Target, an RNA polymerase sigma factor from Calycomorphotria hydatis: MSPIPRPFETHDTSGGGAHDSRRKSLFTNEFASSYWQVYAYVLTLVPQGNDADDVMQDVAVVLWEKFDEFEPGTSFGNWARAIAFRVARAFARKKTKSLGYGLDEDVLRQLAQVQSGTSELLELRQAYLNECLDRLSADDRNFVFACESKHGSVAELARQQKKPQRKLYHRLDRIRQRLAACVQHFLAKGDME

Starting design, a 63-residue minibinder: MTPKERAEKLLERAQKIIRDAYEGKPVTIEEIEKAISFIFAFVLVKKGQEKQFIAFVPVFGPQ

A model of the two together, with the target as the first chain:
Amino acid sequence: MSPIPRPFETHDTSGGGAHDSRRKSLFTNEFASSYWQVYAYVLTLVPQGNDADDVMQDVAVVLWEKFDEFEPGTSFGNWARAIAFRVARAFARKKTKSLGYGLDEDVLRQLAQVQSGTSELLELRQAYLNECLDRLSADDRNFVFACESKHGSVAELARQQKKPQRKLYHRLDRIRQRLAACVQHFLAKGDME
Amino acid sequence: MTPKERAEKLLERAQKIIRDAYEGKPVTIEEIEKAISFIFAFVLVKKGQEKQFIAFVPVFGPQ
């Protein structure tokens, strides 16, 4: 899912065309590179998961409006998270009368630090999981896909194969554990080959 | 229940831990760190690799 670029003002005014184009390009690149990290941070702040999409749209508007205040050479992600905090908090108060955030500055700083530190490791785990999924046999890949296809798929597959559901869940669990072991192997060696 | 639906229930639990921390309820630093890790992993998988939900807990979970 791609980041959603902010609609730009019309360009029928005089002056600044090359400056406006460079400003738009620079913002788009910074926002795209930080989007999902900011999204994850917003999920820690909003009452429900679906609220994050709405909040991110509001965040993008504010970030664009305030982009001239962003100091080049500093972390866009940190700056964006500070703005996202304010937007998400306003959203949460507007959304419910009973949801009071008694925010502690120390908790906020810890959340920011942990999120910044874990994203590189998680991205590495994701890359290795992709490789491990590609290494599954065709039979195991087909089985997993069939089990994932919709609610109730395991029950239907068990009926078609004339097997107890517990056998299919046991096979799924074995595949899950093999995938996890495969990922841990790559993490220990750092080798995708 | 699909693997994505299971991951969504874990997301709800992680969000509750974070809300409790913001509200000043007793939550350990370890619980907060685990909750953030689940949230970030969920977003990473949602971003582009939803098939990875099949191994979400054993690959991205605490341990």

The binder starts with three helices against a largely helical site. Its first helix lies near target L43 to L45 and the loop around L103. Its second runs along target W36 to T44 and L111 to Q126, and its third meets target R125, L129, V144, E148 and R176 to V183.

All structures and binding effects here come from computation, not experiment. Each mutant is built on and compared with the incumbent, the best design so far.

## Mutant 1

Binder I29 grazes target Q110, while binder L44 rests against target L122, E123 and Q126. Is the I29T, L44I mutant predicted to bind more strongly than the starting design?

Prediction: No, about equally. Its placement on the target is uncertain, so contacts cannot explain the tie. Neither change is kept.

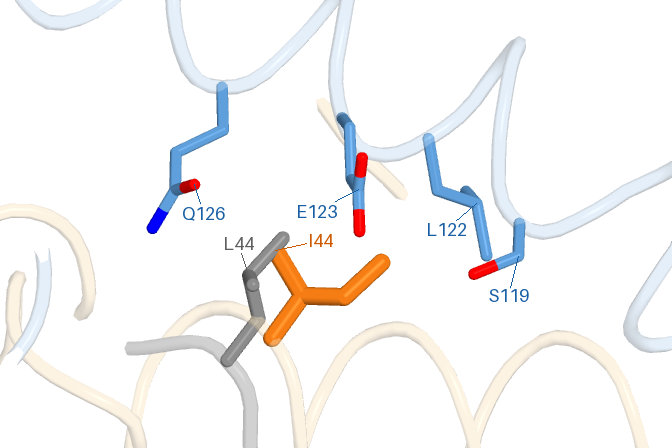
L44I near target S119, L122, E123 and Q126, with the old side chain gray, the new one orange and target residues blue. Here and below, any dashes link polar atoms that lie close in one sampled model; the text follows the consensus of the predictions, so the two can differ.

## Mutant 2

Binder I18 touches target T44, and binder I36 touches target L111 and Q115. What is the expected binding outcome of I18V with I36A?

Prediction: Likely impaired. No reliable pose emerges. Both changes trim nonpolar side chains and may leave gaps, but their effects cannot be separated.

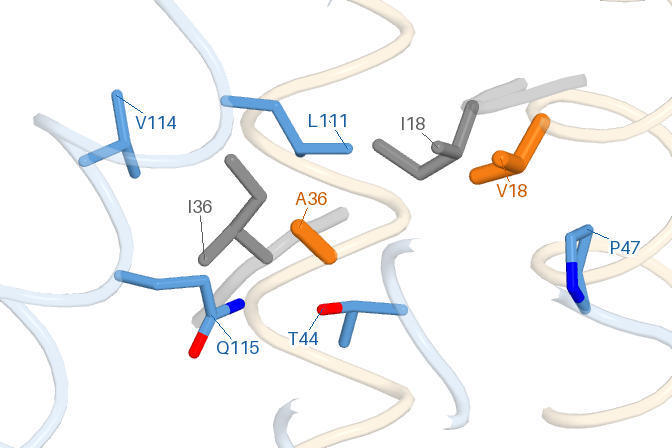
I36A and I18V near target T44, P47, L111, V114 and Q115.

## Mutant 3

Binder I36 lies against target L111 and Q115, and binder K51, in the third helix, brushes target F145 and E148. Should I36Q with K51E be avoided?

Prediction: No, it greatly boosts modelled binding. Binder Q36 hydrogen-bonds to the target backbone at T44, L111 and Q115, and binder E51 settles against target F145. The new bonds may help, as may an acid near target R141, but neither change is tested alone. This mutant becomes the incumbent.

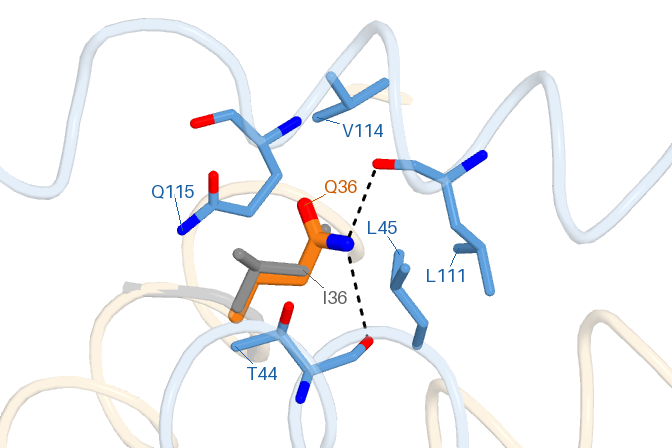
I36Q near target T44, L45, L111, V114 and Q115.

## Mutant 4

Binder Q52 hydrogen-bonds to target Q126 and N130 and touches L129. Which way does predicted affinity move with Q52L?

Prediction: Sharply downward. The mutant cannot be placed with confidence. Leucine is close to glutamine in size but lacks its amide, so lost hydrogen bonds are a plausible cause.

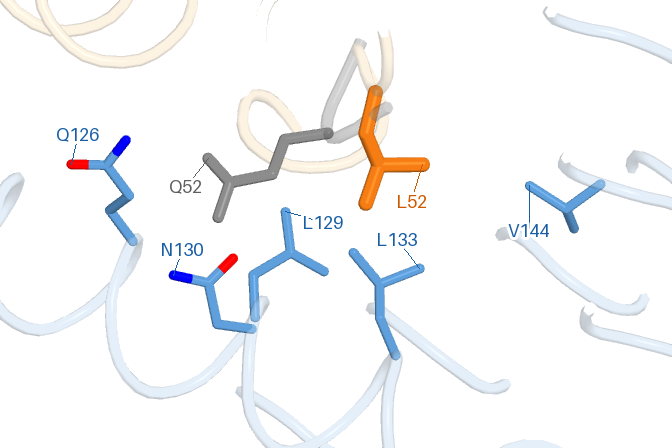
Q52L, overlaid on the earlier pose, near target Q126, L129, N130, L133 and V144.

## Mutant 5

Binder I39 touches target L43 and T44. Binder F40 sits among target A40, Y41, T44, S119, L122 and E123. Would I39L with F40K be expected to mature affinity?

Prediction: No, it erodes affinity severely. There is no dependable pose. Putting a charge where an aromatic ring was enclosed is probably costly, although I39L may contribute.

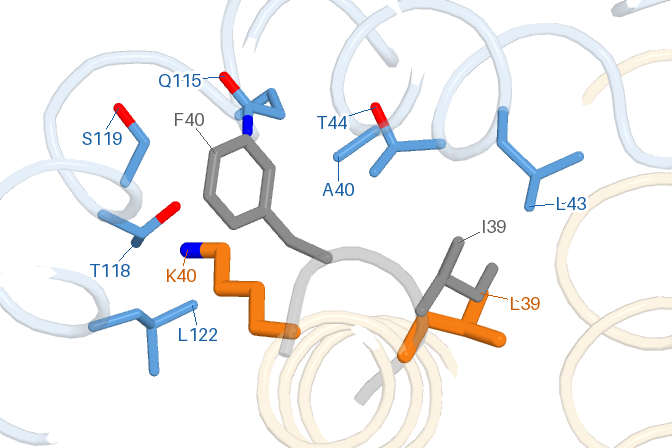
F40K and I39L, overlaid on the earlier pose, near target A40, L43, T44, S119 and L122.

## Mutant 6

Binder F60 lies against target R125, Q126 and L129. Does F60H make the modelled binder stickier?

Prediction: No, much less sticky. Binder H60 finds no lasting contact, the pose moves, and binder Q52 loses its backbone bond and packing with target Q126. Histidine is probably too polar for a patch formed by leucine and the hydrocarbon stem of arginine.

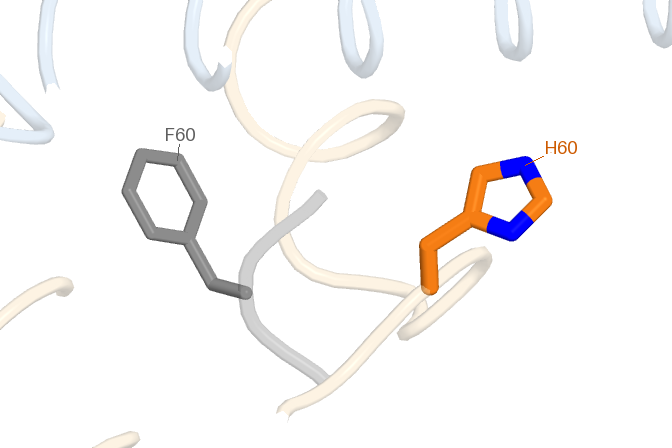
F60H, with the earlier binder overlaid on the mutant's pose and no target residues drawn.

## Mutant 7

Binder I18 now touches target P47 and L111, and binder I39 touches target L43 and T44. Is the I18W, I39L mutant predicted to bind more strongly than the incumbent?

Prediction: No, far more weakly. Its pose is unresolved. Tryptophan may be too bulky here, but I39L also appears in mutant 5 and could account for both losses.

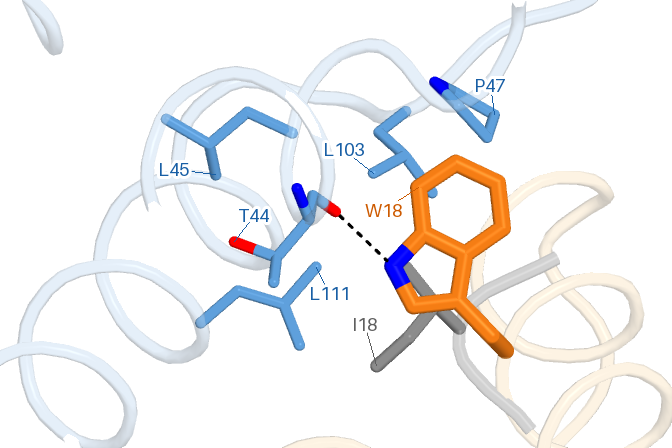
I18W near target T44, L45, P47, L103 and L111.

## Mutant 8

Binder E51 touches target F145, and binder Q52 hydrogen-bonds to target Q126 and N130. What is the expected binding outcome of E51Q with Q52M?

Prediction: Likely impaired. Binder Q51 reaches target L133, V144 and F145. Binder M52 lies against target Q126, L129, N130 and L133 without the hydrogen bonds. Together with Q52L, this suggests that nonpolar contact does not replace the amide, though losing the charge at 51 may also matter.

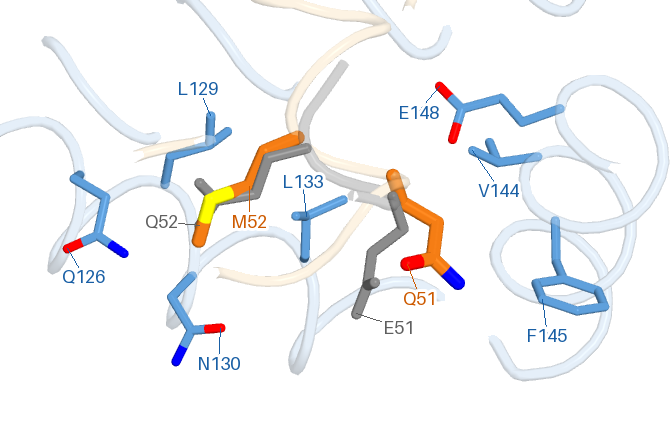
Q52M and E51Q near target Q126, L129, N130, L133, V144 and F145.

## Mutant 9

Binder V43, in the second helix, touches target Y39 and A40. Should V43L be avoided?

Prediction: No, modelled binding rises greatly. The new leucine keeps those neighbours and reaches target W36 and L43. The pose adjusts, with binder R6 and R19 bonding to the target backbone at E148 and P47, respectively. The longer side chain probably fills this hydrophobic patch better. V43L joins the incumbent.

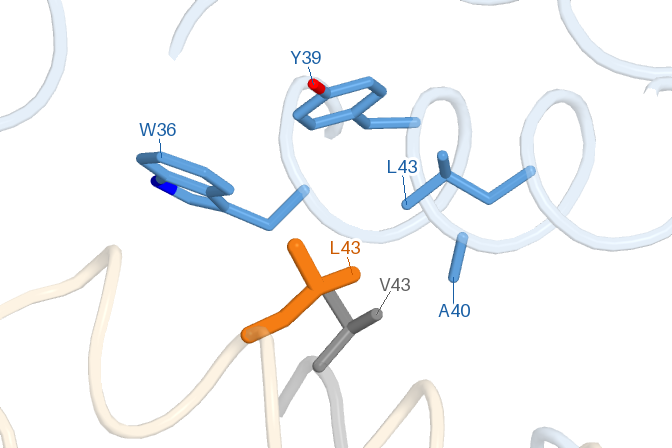
V43L near target W36, Y39, A40 and L43.

## Mutant 10

Binder F60 now rests against target R125, L129 and V183. Which way does predicted affinity move with F60L?

Prediction: It stays about level. Binder L60 keeps the same neighbours and adds a backbone hydrogen bond to target R125. Given the histidine result, this position seems to need hydrophobicity more than a ring. The incumbent keeps F60.

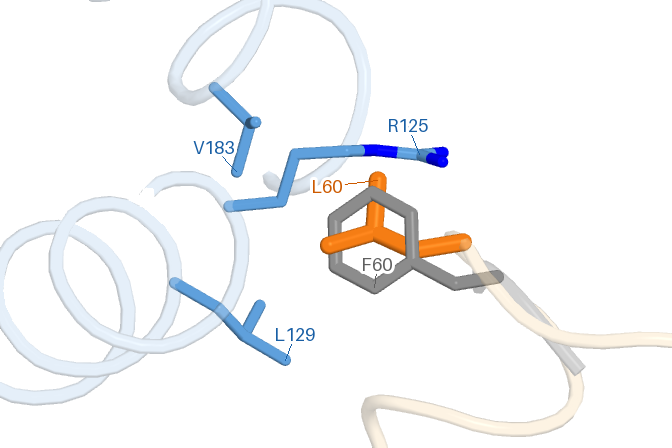
F60L near target R125, L129 and V183.

## Mutant 11

In the first helix, binder R6 bonds to the backbone of target E148, and binder R19 to that of target P47. Would R6N with R19M be expected to mature affinity?

Prediction: No, affinity stays roughly flat. Binder N6 makes no persistent contact, and binder M19 touches target P47 without bonding. Binder Q15 picks up a bond to that backbone, perhaps compensating. The arginine bonds seem dispensable, but the incumbent stands.

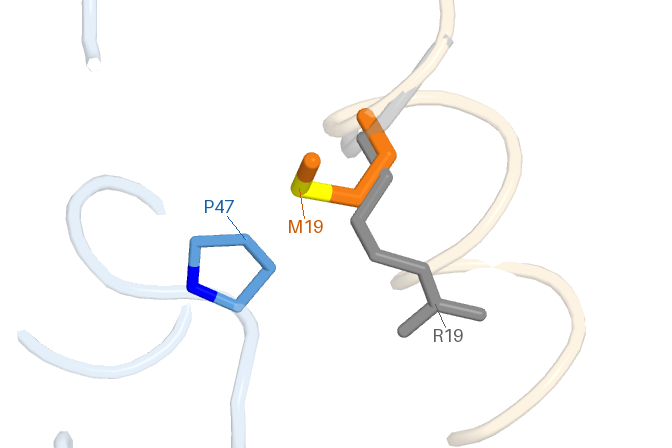
R19M beside target P47.

## Mutant 12

Binder M1 skims target S149, K150 and H151, and binder E33 skims target V114 and T118. Does M1H with E33L make the modelled binder stickier?

Prediction: No, much less sticky. Binder H1 holds no stable contact, while binder L33 meets target L111 and V114. The pose moves, binder R6 and R19 lose their backbone bonds, and R6 approaches the like charge of target R176. The leucine may favor a poorer seating, but neither change is isolated.

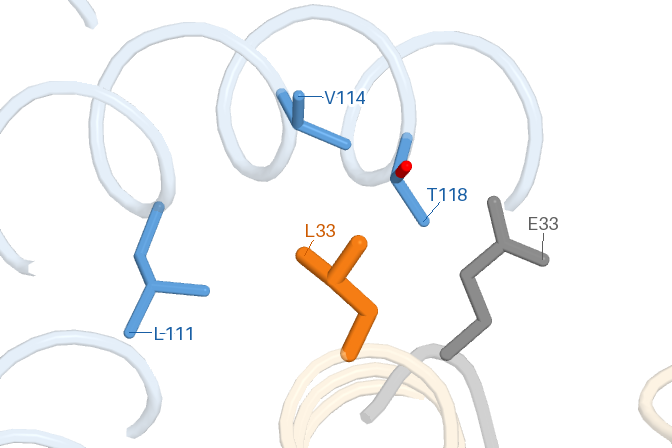
E33L near target L111, V114 and T118.

## Mutant 13

Binder A55, in the third helix, touches target L129 and L133. Is the A55G mutant predicted to bind more strongly than the incumbent?

Prediction: No, more weakly. Binder G55 only grazes target L129, and binder P58 and V59 lose touch with target R176 and A180, respectively. Removing the methyl probably leaves a gap, and glycine may also loosen the helix.

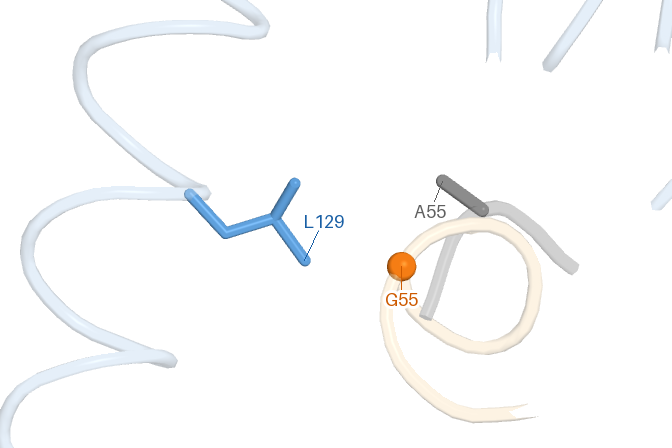
A55G near target L129, with the earlier binder overlaid on the mutant's pose.

## Mutant 14

Binder Q36 hydrogen-bonds to target T44 and touches Q115 and T118. Binder P58 touches target R176. What is the expected binding outcome of Q36I with P58F?

Prediction: Likely improved. The restored binder I36 lies against target T44, V114, Q115 and T118. Binder F58 nestles among target V144, E148, L172, I175, R176 and L179, and its backbone bonds to R176. Filling this largely hydrophobic pocket is a plausible explanation, though the changes are not separated. Glutamine at 36 appears unnecessary in this setting. Both changes enter the incumbent.

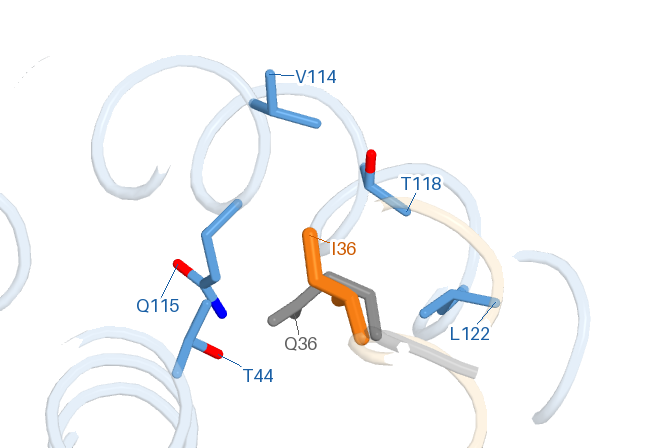
Q36I near target T44, V114, Q115, T118 and L122.

## Mutant 15

Binder I18 touches target T44 and P47, and binder R19 bonds to the backbone of target P47. Should I18V with R19P be avoided?

Prediction: Yes, modelled binding drops. Both new residues touch target P47, but the T44 contact and the hydrogen bond disappear. Mutant 11 tolerates losing that bond, so the shorter valine or proline's strain on the helix is the likelier cause.

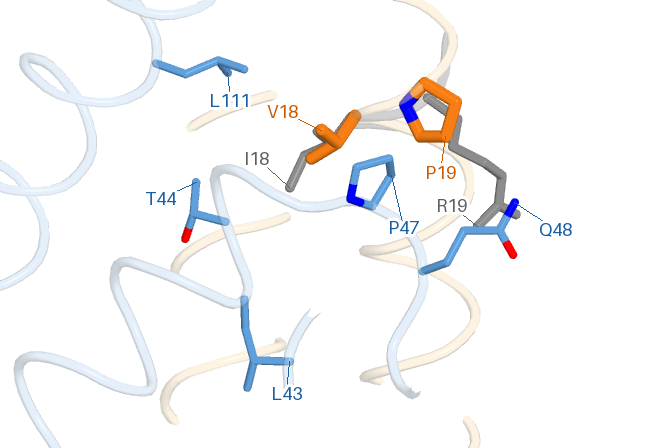
I18V and R19P near target L43, T44, P47, Q48 and L111.

## Mutant 16

Binder M1 sits at the fringe of the site, by target S149, K150 and H151. Which way does predicted affinity move with M1F?

Prediction: It barely moves. Binder F1 brushes the same loop just as lightly, and this terminus probably offers a ring little to bury against. The change is not kept.

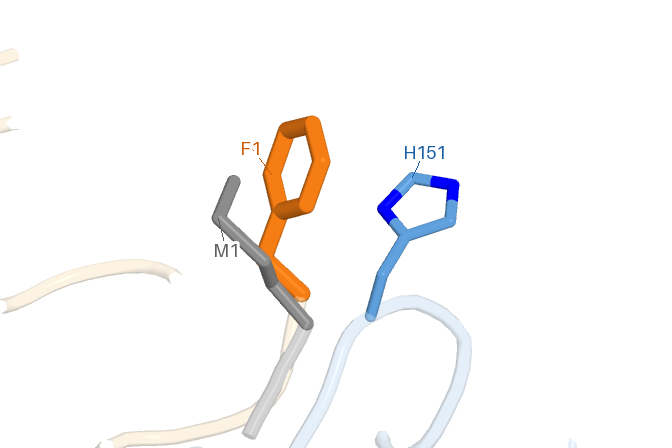
M1F near target H151.

## The resulting design

The best design overall is mutant 14: MTPKERAEKLLERAQKIIRDAYEGKPVTIEEIEKAISFIFAFLLVKKGQEEQFIAFVFVFGPQ

It differs from the start by V43L, K51E and P58F. Its predicted binding is far better, and its modelled interface is confident.

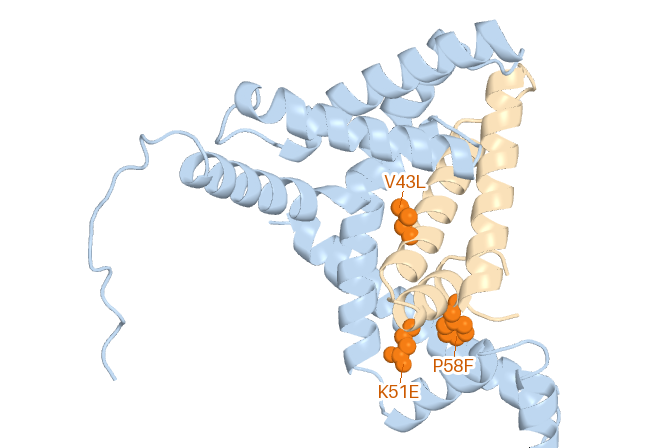
The final complex, with the target pale blue, the binder pale orange and side chains that differ from the start as orange spheres.

## What the target wants

The predictions favor well-fitted hydrophobic side chains. The clearest evidence supports leucine at binder 43 against target W36 and Y39, alanine over glycine at binder 55 against target L129 and L133, and phenylalanine or leucine at binder 60 against target R125, L129 and V183. Paired changes also support phenylalanine at binder 58, in the pocket around target L172 and L179, and keeping binder I18, I39 and F40. Binder 36 accommodates isoleucine or glutamine.

Among polar residues, the predictions favor glutamine at binder 52, although its bonds are seen in earlier poses and not the final one. Glutamate at binder 51, never tested alone, ends in a salt bridge with target R141. Binder positions 1, 6 and 19 appear more forgiving.

The predictions disfavor histidine at binder 60, glycine at 55 and nonpolar replacements at 52. Less certainly, they argue against lysine at 40, alanine at 36, leucine at 33 or 39, proline at 19, and shrinking or greatly enlarging I18.